# A minibinder against a YcgL domain-containing protein

The target is a YcgL domain-containing protein from Xanthomonadaceae.

Target sequence: MLLIDISESTIFHGHEMSRKPWAYQSELAVRPPIAVVDEATFIQQNLKPSATTQDLEQLLLRSEQAATTLTENGYLVLRKNQVFSSPAEIEAKP

Starting binder: GRLVVALPPDQGYAAVEAEISRDGRVVERARERVGEGALVYFSLARVYRDGERLVVRARLLDKNNRVLERLRAEVTARADRAIAIYAEEATPDN

Every structure and binding outcome described here is computed rather than measured.

## The first and seventh strands and nearby positions

The predicted binding outcome for the binder swaps Arg2→Trp and Ile85→Ser, with the starting design as the point of comparison, is a large loss. Arg2, on the binder's first strand, forms salt bridges with the target's Glu39 and Glu64 while lying against its like-charged Arg79. Ile85, on the seventh strand, only grazes the target's Thr53 and Leu56. The variant has no reliable bound arrangement, and the effects of its two swaps cannot be separated.

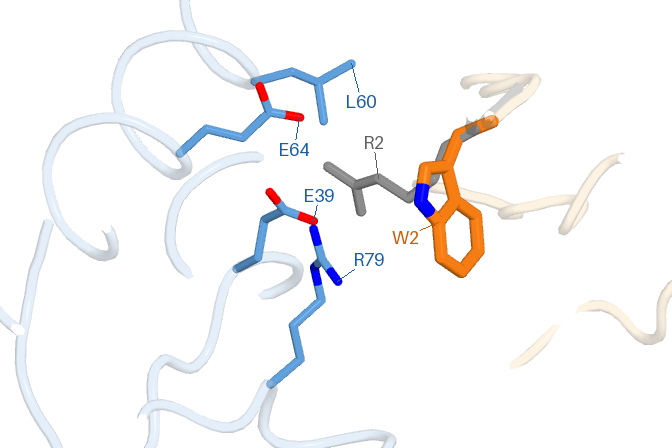
Arg2→Trp is laid onto the earlier pose, with the old side chain gray, the new one orange, and target Glu39, Leu60, Glu64 and Arg79 blue. In every panel, a dashed line is a polar contact in that particular model; some don't hold up in repeat predictions, and the text doesn't count them.

Ile85→Val, compared with the running best, is predicted to preserve affinity for the target. Valine keeps the branched, nonpolar character that suits a strand and still brushes the target's Leu56. The extra carbon of isoleucine appears to matter little, and the starting design stays in place.

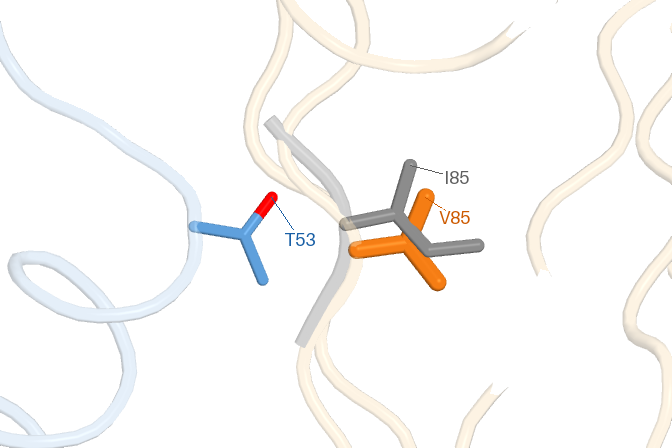
Ile85→Val is shown beside target Thr53.

In the Arg81→Pro variant, the modelled interaction with the target is greatly weakened. Arg81 lies in a binder loop and makes only glancing contact with the target's Gln58 and Glu64, too little to explain the loss. Proline restricts the backbone and may distort the approach to the seventh strand, although the modelled complex is too uncertain to show this.

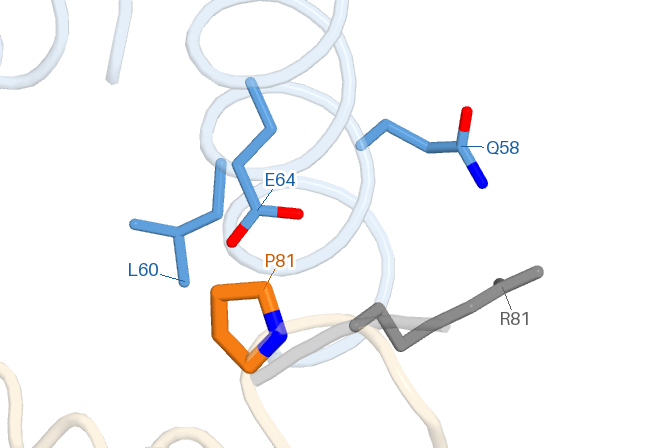
Arg81→Pro is laid onto the earlier pose near target Gln58, Leu60 and Glu64.

The Ile85→Thr swap hurts predicted binding and leaves the binder's placement in doubt. Threonine has nearly the shape of the tolerated valine, with a hydroxyl in place of a methyl group. Since position 85 hardly reaches the target, its nonpolar character may serve mainly to support the binder's own fold.

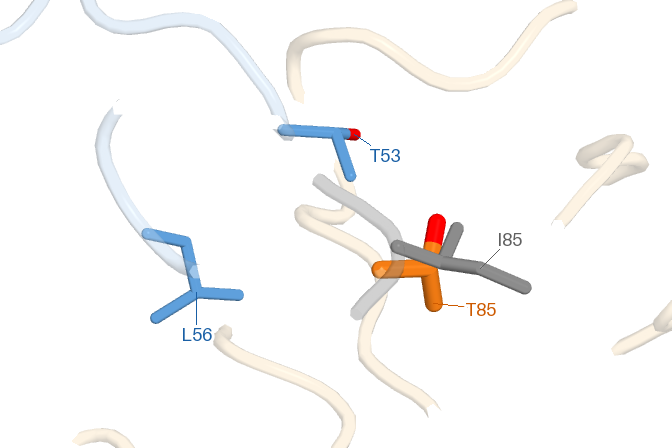
Ile85→Thr is shown with target Thr53 and Leu56.

For Leu39→Gly with Glu89→Gln, the computed outcome against the running best is a loss. Leu39, on the binder's fourth strand, rests against Ala40 and Ile43 of a target helix. Glu89, in a binder loop, lies against the target's Thr52 and hydrogen-bonds to the backbone and side chain of its Thr53. Glycine removes a packing side chain and glutamine removes a charge, but no dependable complex emerges, and either could be responsible.

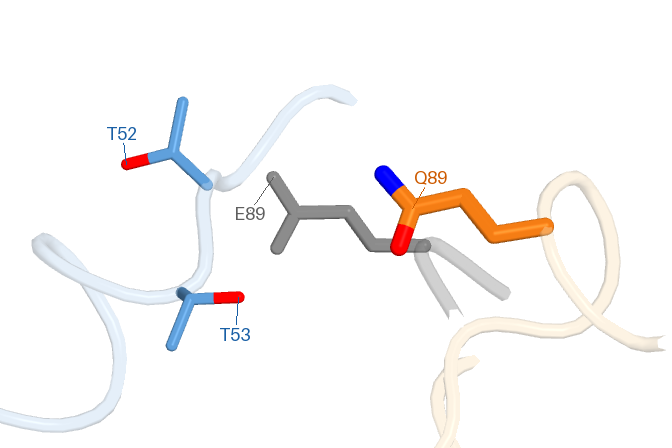
Glu89→Gln is shown with target Thr52 and Thr53.

Ile85→Arg is predicted to reduce affinity sharply relative to the running best. A long, charged side chain replaces one that scarcely meets the target, and the binder finds no convincing placement. Together with valine and threonine, this suggests that position 85 needs to remain hydrophobic.

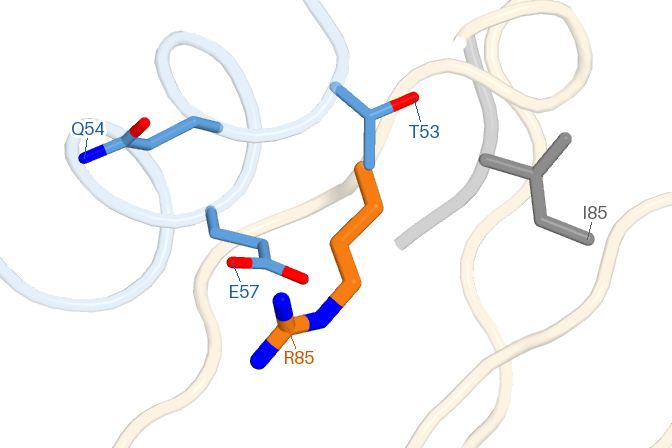
Ile85→Arg is laid onto the earlier pose near target Thr53, Gln54 and Glu57.

In the Tyr86→Leu variant, the predicted interaction with the target is strengthened. Tyr86, on the binder's seventh strand, lies across the target's Leu47, Ala51, Thr52 and Thr53, and its backbone hydrogen-bonds to Thr53. Leucine retains only the packing against Thr52. Elsewhere, binder Ala6 loses contact with target Leu56, and binder Tyr41 loses its hydrogen bond to target Glu39. These sparser contacts do not explain the gain. The Leu86 variant becomes the running best.

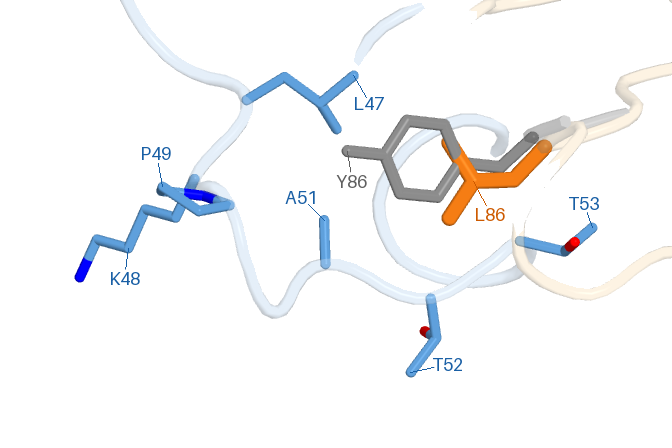
Tyr86→Leu is shown with target Leu47, Lys48, Pro49, Ala51, Thr52 and Thr53.

Combining Val4→Arg with Glu89→Thr badly hurts predicted binding. Val4, on the binder's first strand, makes a nonpolar contact with the target's Leu60, a setting that may suit a bulky, charged arginine poorly. Threonine at position 89 could also disturb the hydrogen bonds to target Thr53. With both swaps present and no trustworthy bound structure, these remain possibilities.

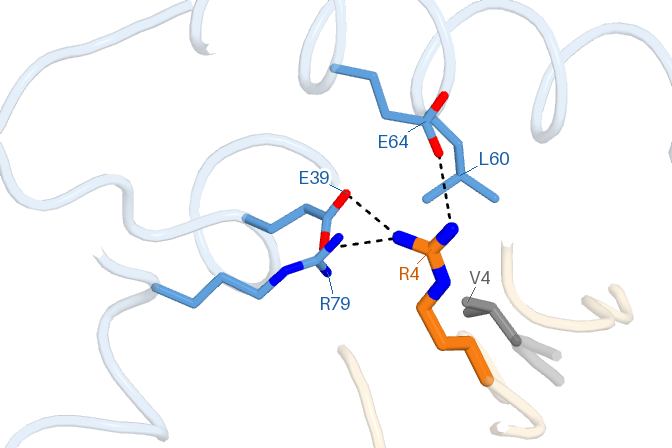
Val4→Arg is shown with target Glu39, Leu60, Glu64 and Arg79.

## The target helix around Ala40 and Gln44

The predicted outcome for Gly37→Thr with Glu88→Asn, set against the running best, is a gain. Both positions lie in binder loops. Gly37 only skims the target's Gln44, whereas threonine supplies a side chain that settles against both Ala40 and Gln44. Glu88 has a faint contact with target Pro49, and asparagine makes no lasting contact.

Nearby, the backbone of binder Ala38 gains a hydrogen bond to target Gln44, binder Leu39 reaches the same residue, and binder Tyr41 recovers its bond to target Glu39. Binder Ala84 loses contact with target Glu57. A closer fit along the helix is a plausible reason for the gain, though neither swap is tested alone. Both are carried forward.

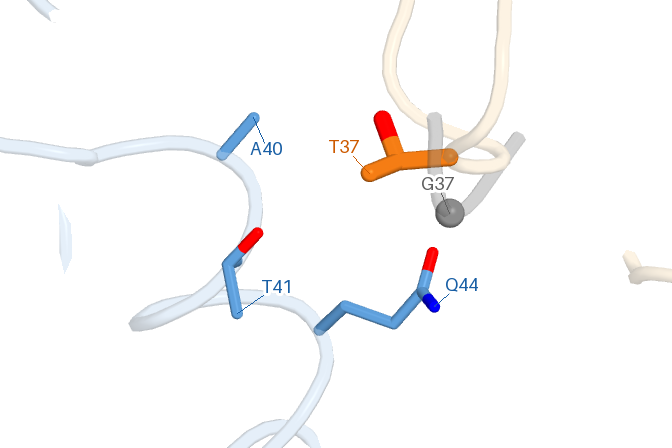
Gly37→Thr is shown with target Ala40, Thr41 and Gln44.

Leu39→Val, compared with the running best, is predicted to enhance affinity. Valine keeps the contacts with the target's Ala40 and Ile43 and gives up the one with Gln44. Binder Tyr41 gains a hydrogen bond to the backbone of target Ala40, while binder Ala6 and Leu86 meet target Leu56 and Ala51, respectively. A shorter side chain well suited to a strand may let the wider surface seat more closely. Val39 joins the running best.

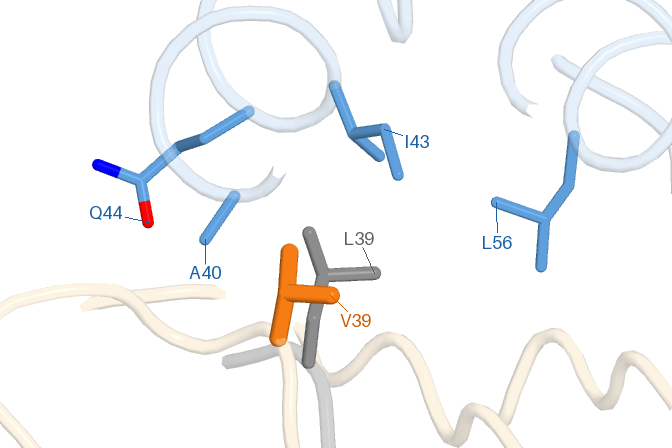
Leu39→Val is shown with target Ala40, Ile43, Gln44 and Leu56.

## The first strand and the target loop around Leu47

In the variant with Arg2→Lys and Leu86→Lys, the modelled interaction is greatly weakened. Binder Lys2 loses arginine's salt bridge to target Glu39 and its packing against target Arg79, yet stays near that residue's positive charge. Binder Lys86 keeps leucine's contacts with the target's Leu47, Ala51 and Thr52, hydrogen-bonds to the backbone of Pro49 and Ala51, and bonds through its own backbone to Thr53. Binder Tyr41 loses its bond to target Ala40.

Uncompensated repulsion at position 2, or the cost of partly burying a charge at position 86, could account for the result. Added hydrogen bonds evidently do not guarantee a better prediction.

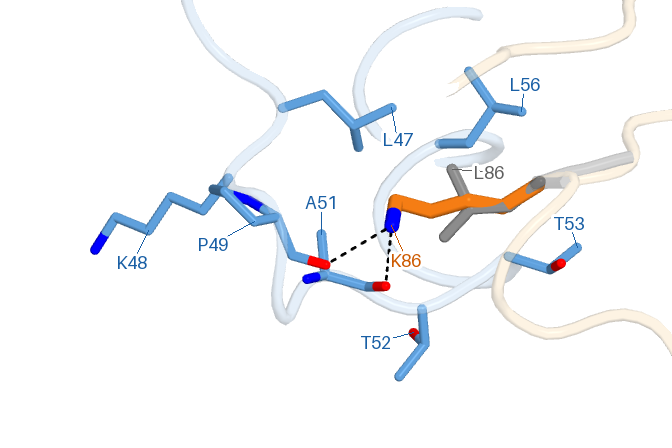
Leu86→Lys is shown with target Leu47, Lys48, Pro49, Ala51, Thr52, Thr53 and Leu56.

The Arg2→Asp swap is roughly neutral for predicted binding. Aspartate makes no persistent target contact, so both the salt bridge to target Glu39 and the like-charge encounter with target Arg79 disappear. Binder Tyr41 trades its contacts with target Ala40 for packing against Arg79, and binder Thr37 leaves target Gln44. The losses and gains may cancel, which suggests that the salt bridge is dispensable. The running best keeps Arg2.

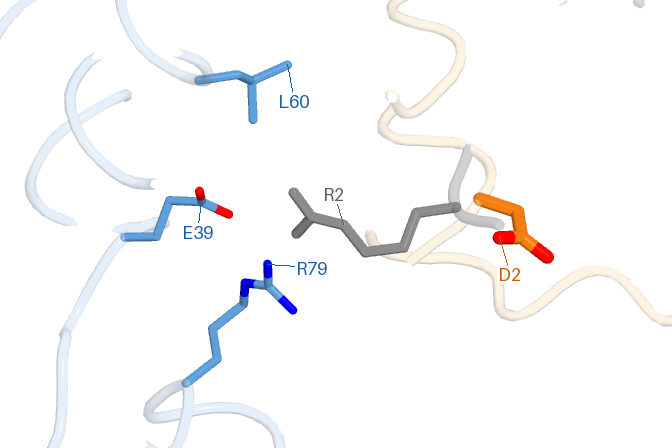
Arg2→Asp is shown with target Glu39, Leu60 and Arg79.

For Ala6→Gln, the computed binding outcome relative to the running best is a large loss. The methyl group of this first-strand alanine fits against the target's Leu56. Glutamine meets target Leu47 instead, and the backbone bond from binder Ala38 to target Gln44 is lost. A longer, polar side chain probably fits poorly among these leucines and shifts the binder.

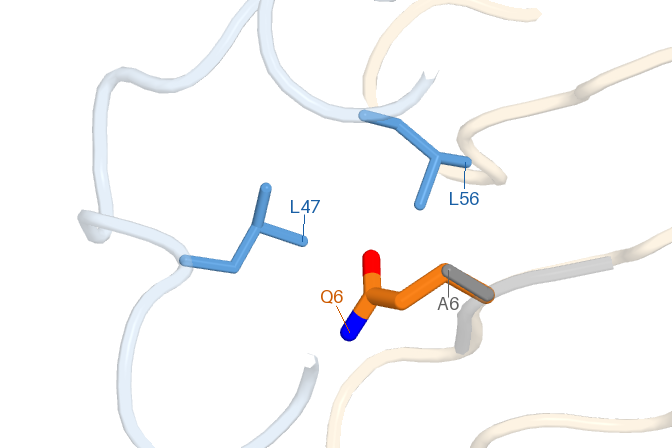
Ala6→Gln is shown with target Leu47 and Leu56.

## The fourth strand

Ala38→Ser with Val39→Ala is predicted to reduce affinity steeply compared with the running best. Binder Ala38 bonds to target Gln44 through its backbone, which serine could in principle also do. Alanine at position 39 lacks the branches that valine sets against the target's Ala40 and Ile43. Lost packing is a reasonable guess, but the swaps come together and the variant's placement is unresolved.

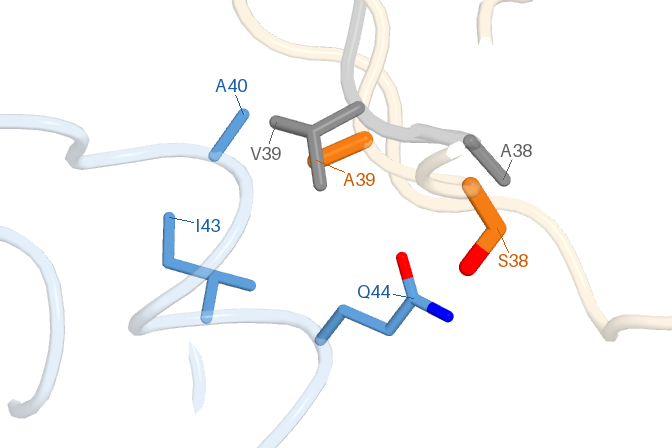
Val39→Ala and Ala38→Ser are shown with target Ala40, Ile43 and Gln44.

In the variant pairing Arg2→His with Val39→Ala, the predicted interaction is also much weaker, with no credible bound arrangement. Histidine is unlikely to reproduce the salt bridge to target Glu39, but the aspartate variant does without it. Suspicion therefore leans toward the shortened side chain at position 39, although its effect is not isolated.

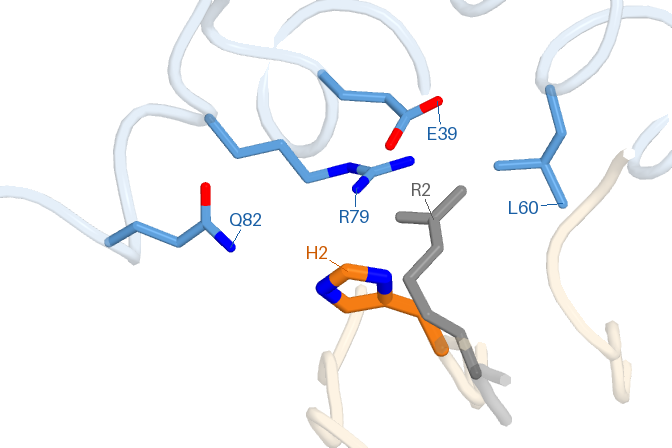
Arg2→His is shown with target Glu39, Leu60, Arg79 and Gln82.

## The seventh strand and the loop beyond it

Combining Leu86→Tyr with Glu89→Ser helps predicted binding. Tyrosine keeps the packing against the target's Leu47, Ala51 and Thr52, adds a hydrogen bond to the backbone of Lys48, and bonds through its own backbone to Thr53. Serine gives up glutamate's packing against target Thr53 but preserves the hydrogen bonds to it and the contact with Thr52. Binder Asn88 now bonds to the backbone of target Pro49, while binder Thr37 loses contact with target Gln44.

Tyrosine fares worse than leucine in the starting design, so either its value depends on its neighbors or serine supplies the gain. Both swaps enter the running best.

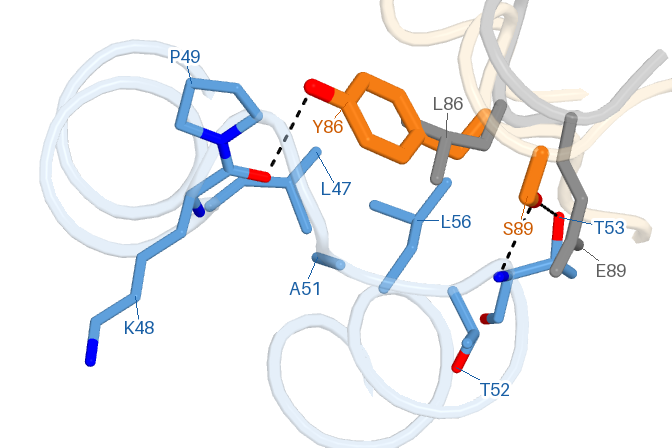
Leu86→Tyr and Glu89→Ser are shown with target Leu47, Lys48, Pro49, Ala51, Thr52, Thr53 and Leu56.

The predicted outcome for Arg2→Tyr with Ala84→Arg, judged against the running best, is a large loss. Binder Tyr2 lies against target Arg79 and hydrogen-bonds to it, but the salt bridge to target Glu39 is gone. On the seventh strand, Ala84 sits against the target's Leu56, whereas arginine reaches to Glu57 and Leu60. Binder Val4 loses target Leu60, binder Tyr86 loses its backbone bond to target Thr53, and binder Ser89 leaves target Thr52. The bulky arginine may pry the surfaces apart, though tyrosine could contribute.

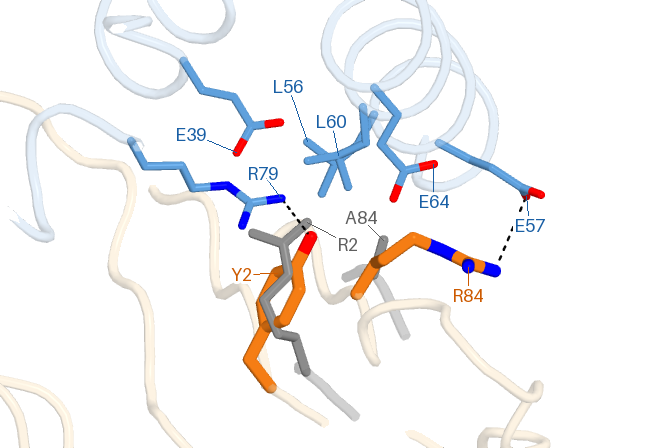
Ala84→Arg and Arg2→Tyr are shown with target Glu39, Leu56, Glu57, Leu60, Glu64 and Arg79.

## The whole interface

The best design overall carries Gly37→Thr, Leu39→Val, Glu88→Asn and Glu89→Ser, with position 86 back at tyrosine. It is predicted to bind far better than the starting design, and its interface is modelled with confidence.

Final binder: GRLVVALPPDQGYAAVEAEISRDGRVVERARERVGETAVVYFSLARVYRDGERLVVRARLLDKNNRVLERLRAEVTARADRAIAIYANSATPDN

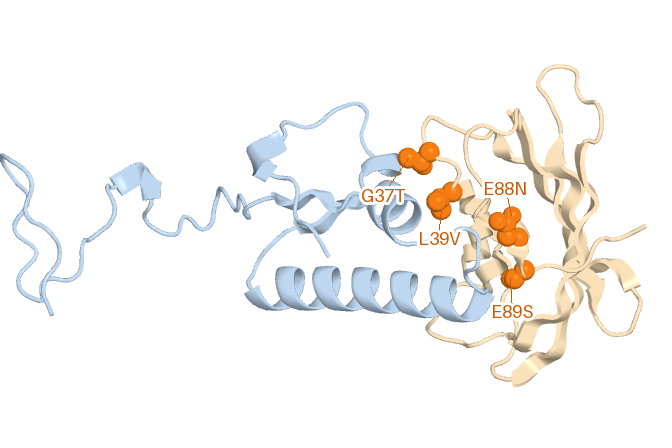
The final complex is shown with the target pale blue, the binder pale orange, and the side chains that differ from the start as orange spheres.

The predictions favor compact, nonpolar side chains against the target's helices: binder Val4 on Leu60, Ala6 and Ala84 on Leu56, and Val39 on Ala40 and Ile43. Around them, binder Thr37 rests on target Ala40, the backbone of binder Ala38 bonds to target Gln44, and binder Tyr41 bonds to target Glu39 and the backbone of Ala40. Along the target's stretch from Leu47 to Thr53, the favored combination is the binder's Tyr86, Asn88 and Ser89, uncharged residues that hydrogen-bond to the target's backbone. Binder position 85 does best with isoleucine or valine despite its slight contact, while position 2 accepts arginine or aspartate.

The predictions disfavor polar or charged residues at binder position 85, proline at 81 and glutamine at 6. On the less certain evidence of paired swaps, they also disfavor long, positively charged side chains at 4, 84 and 86, and trimming position 39 to alanine or glycine.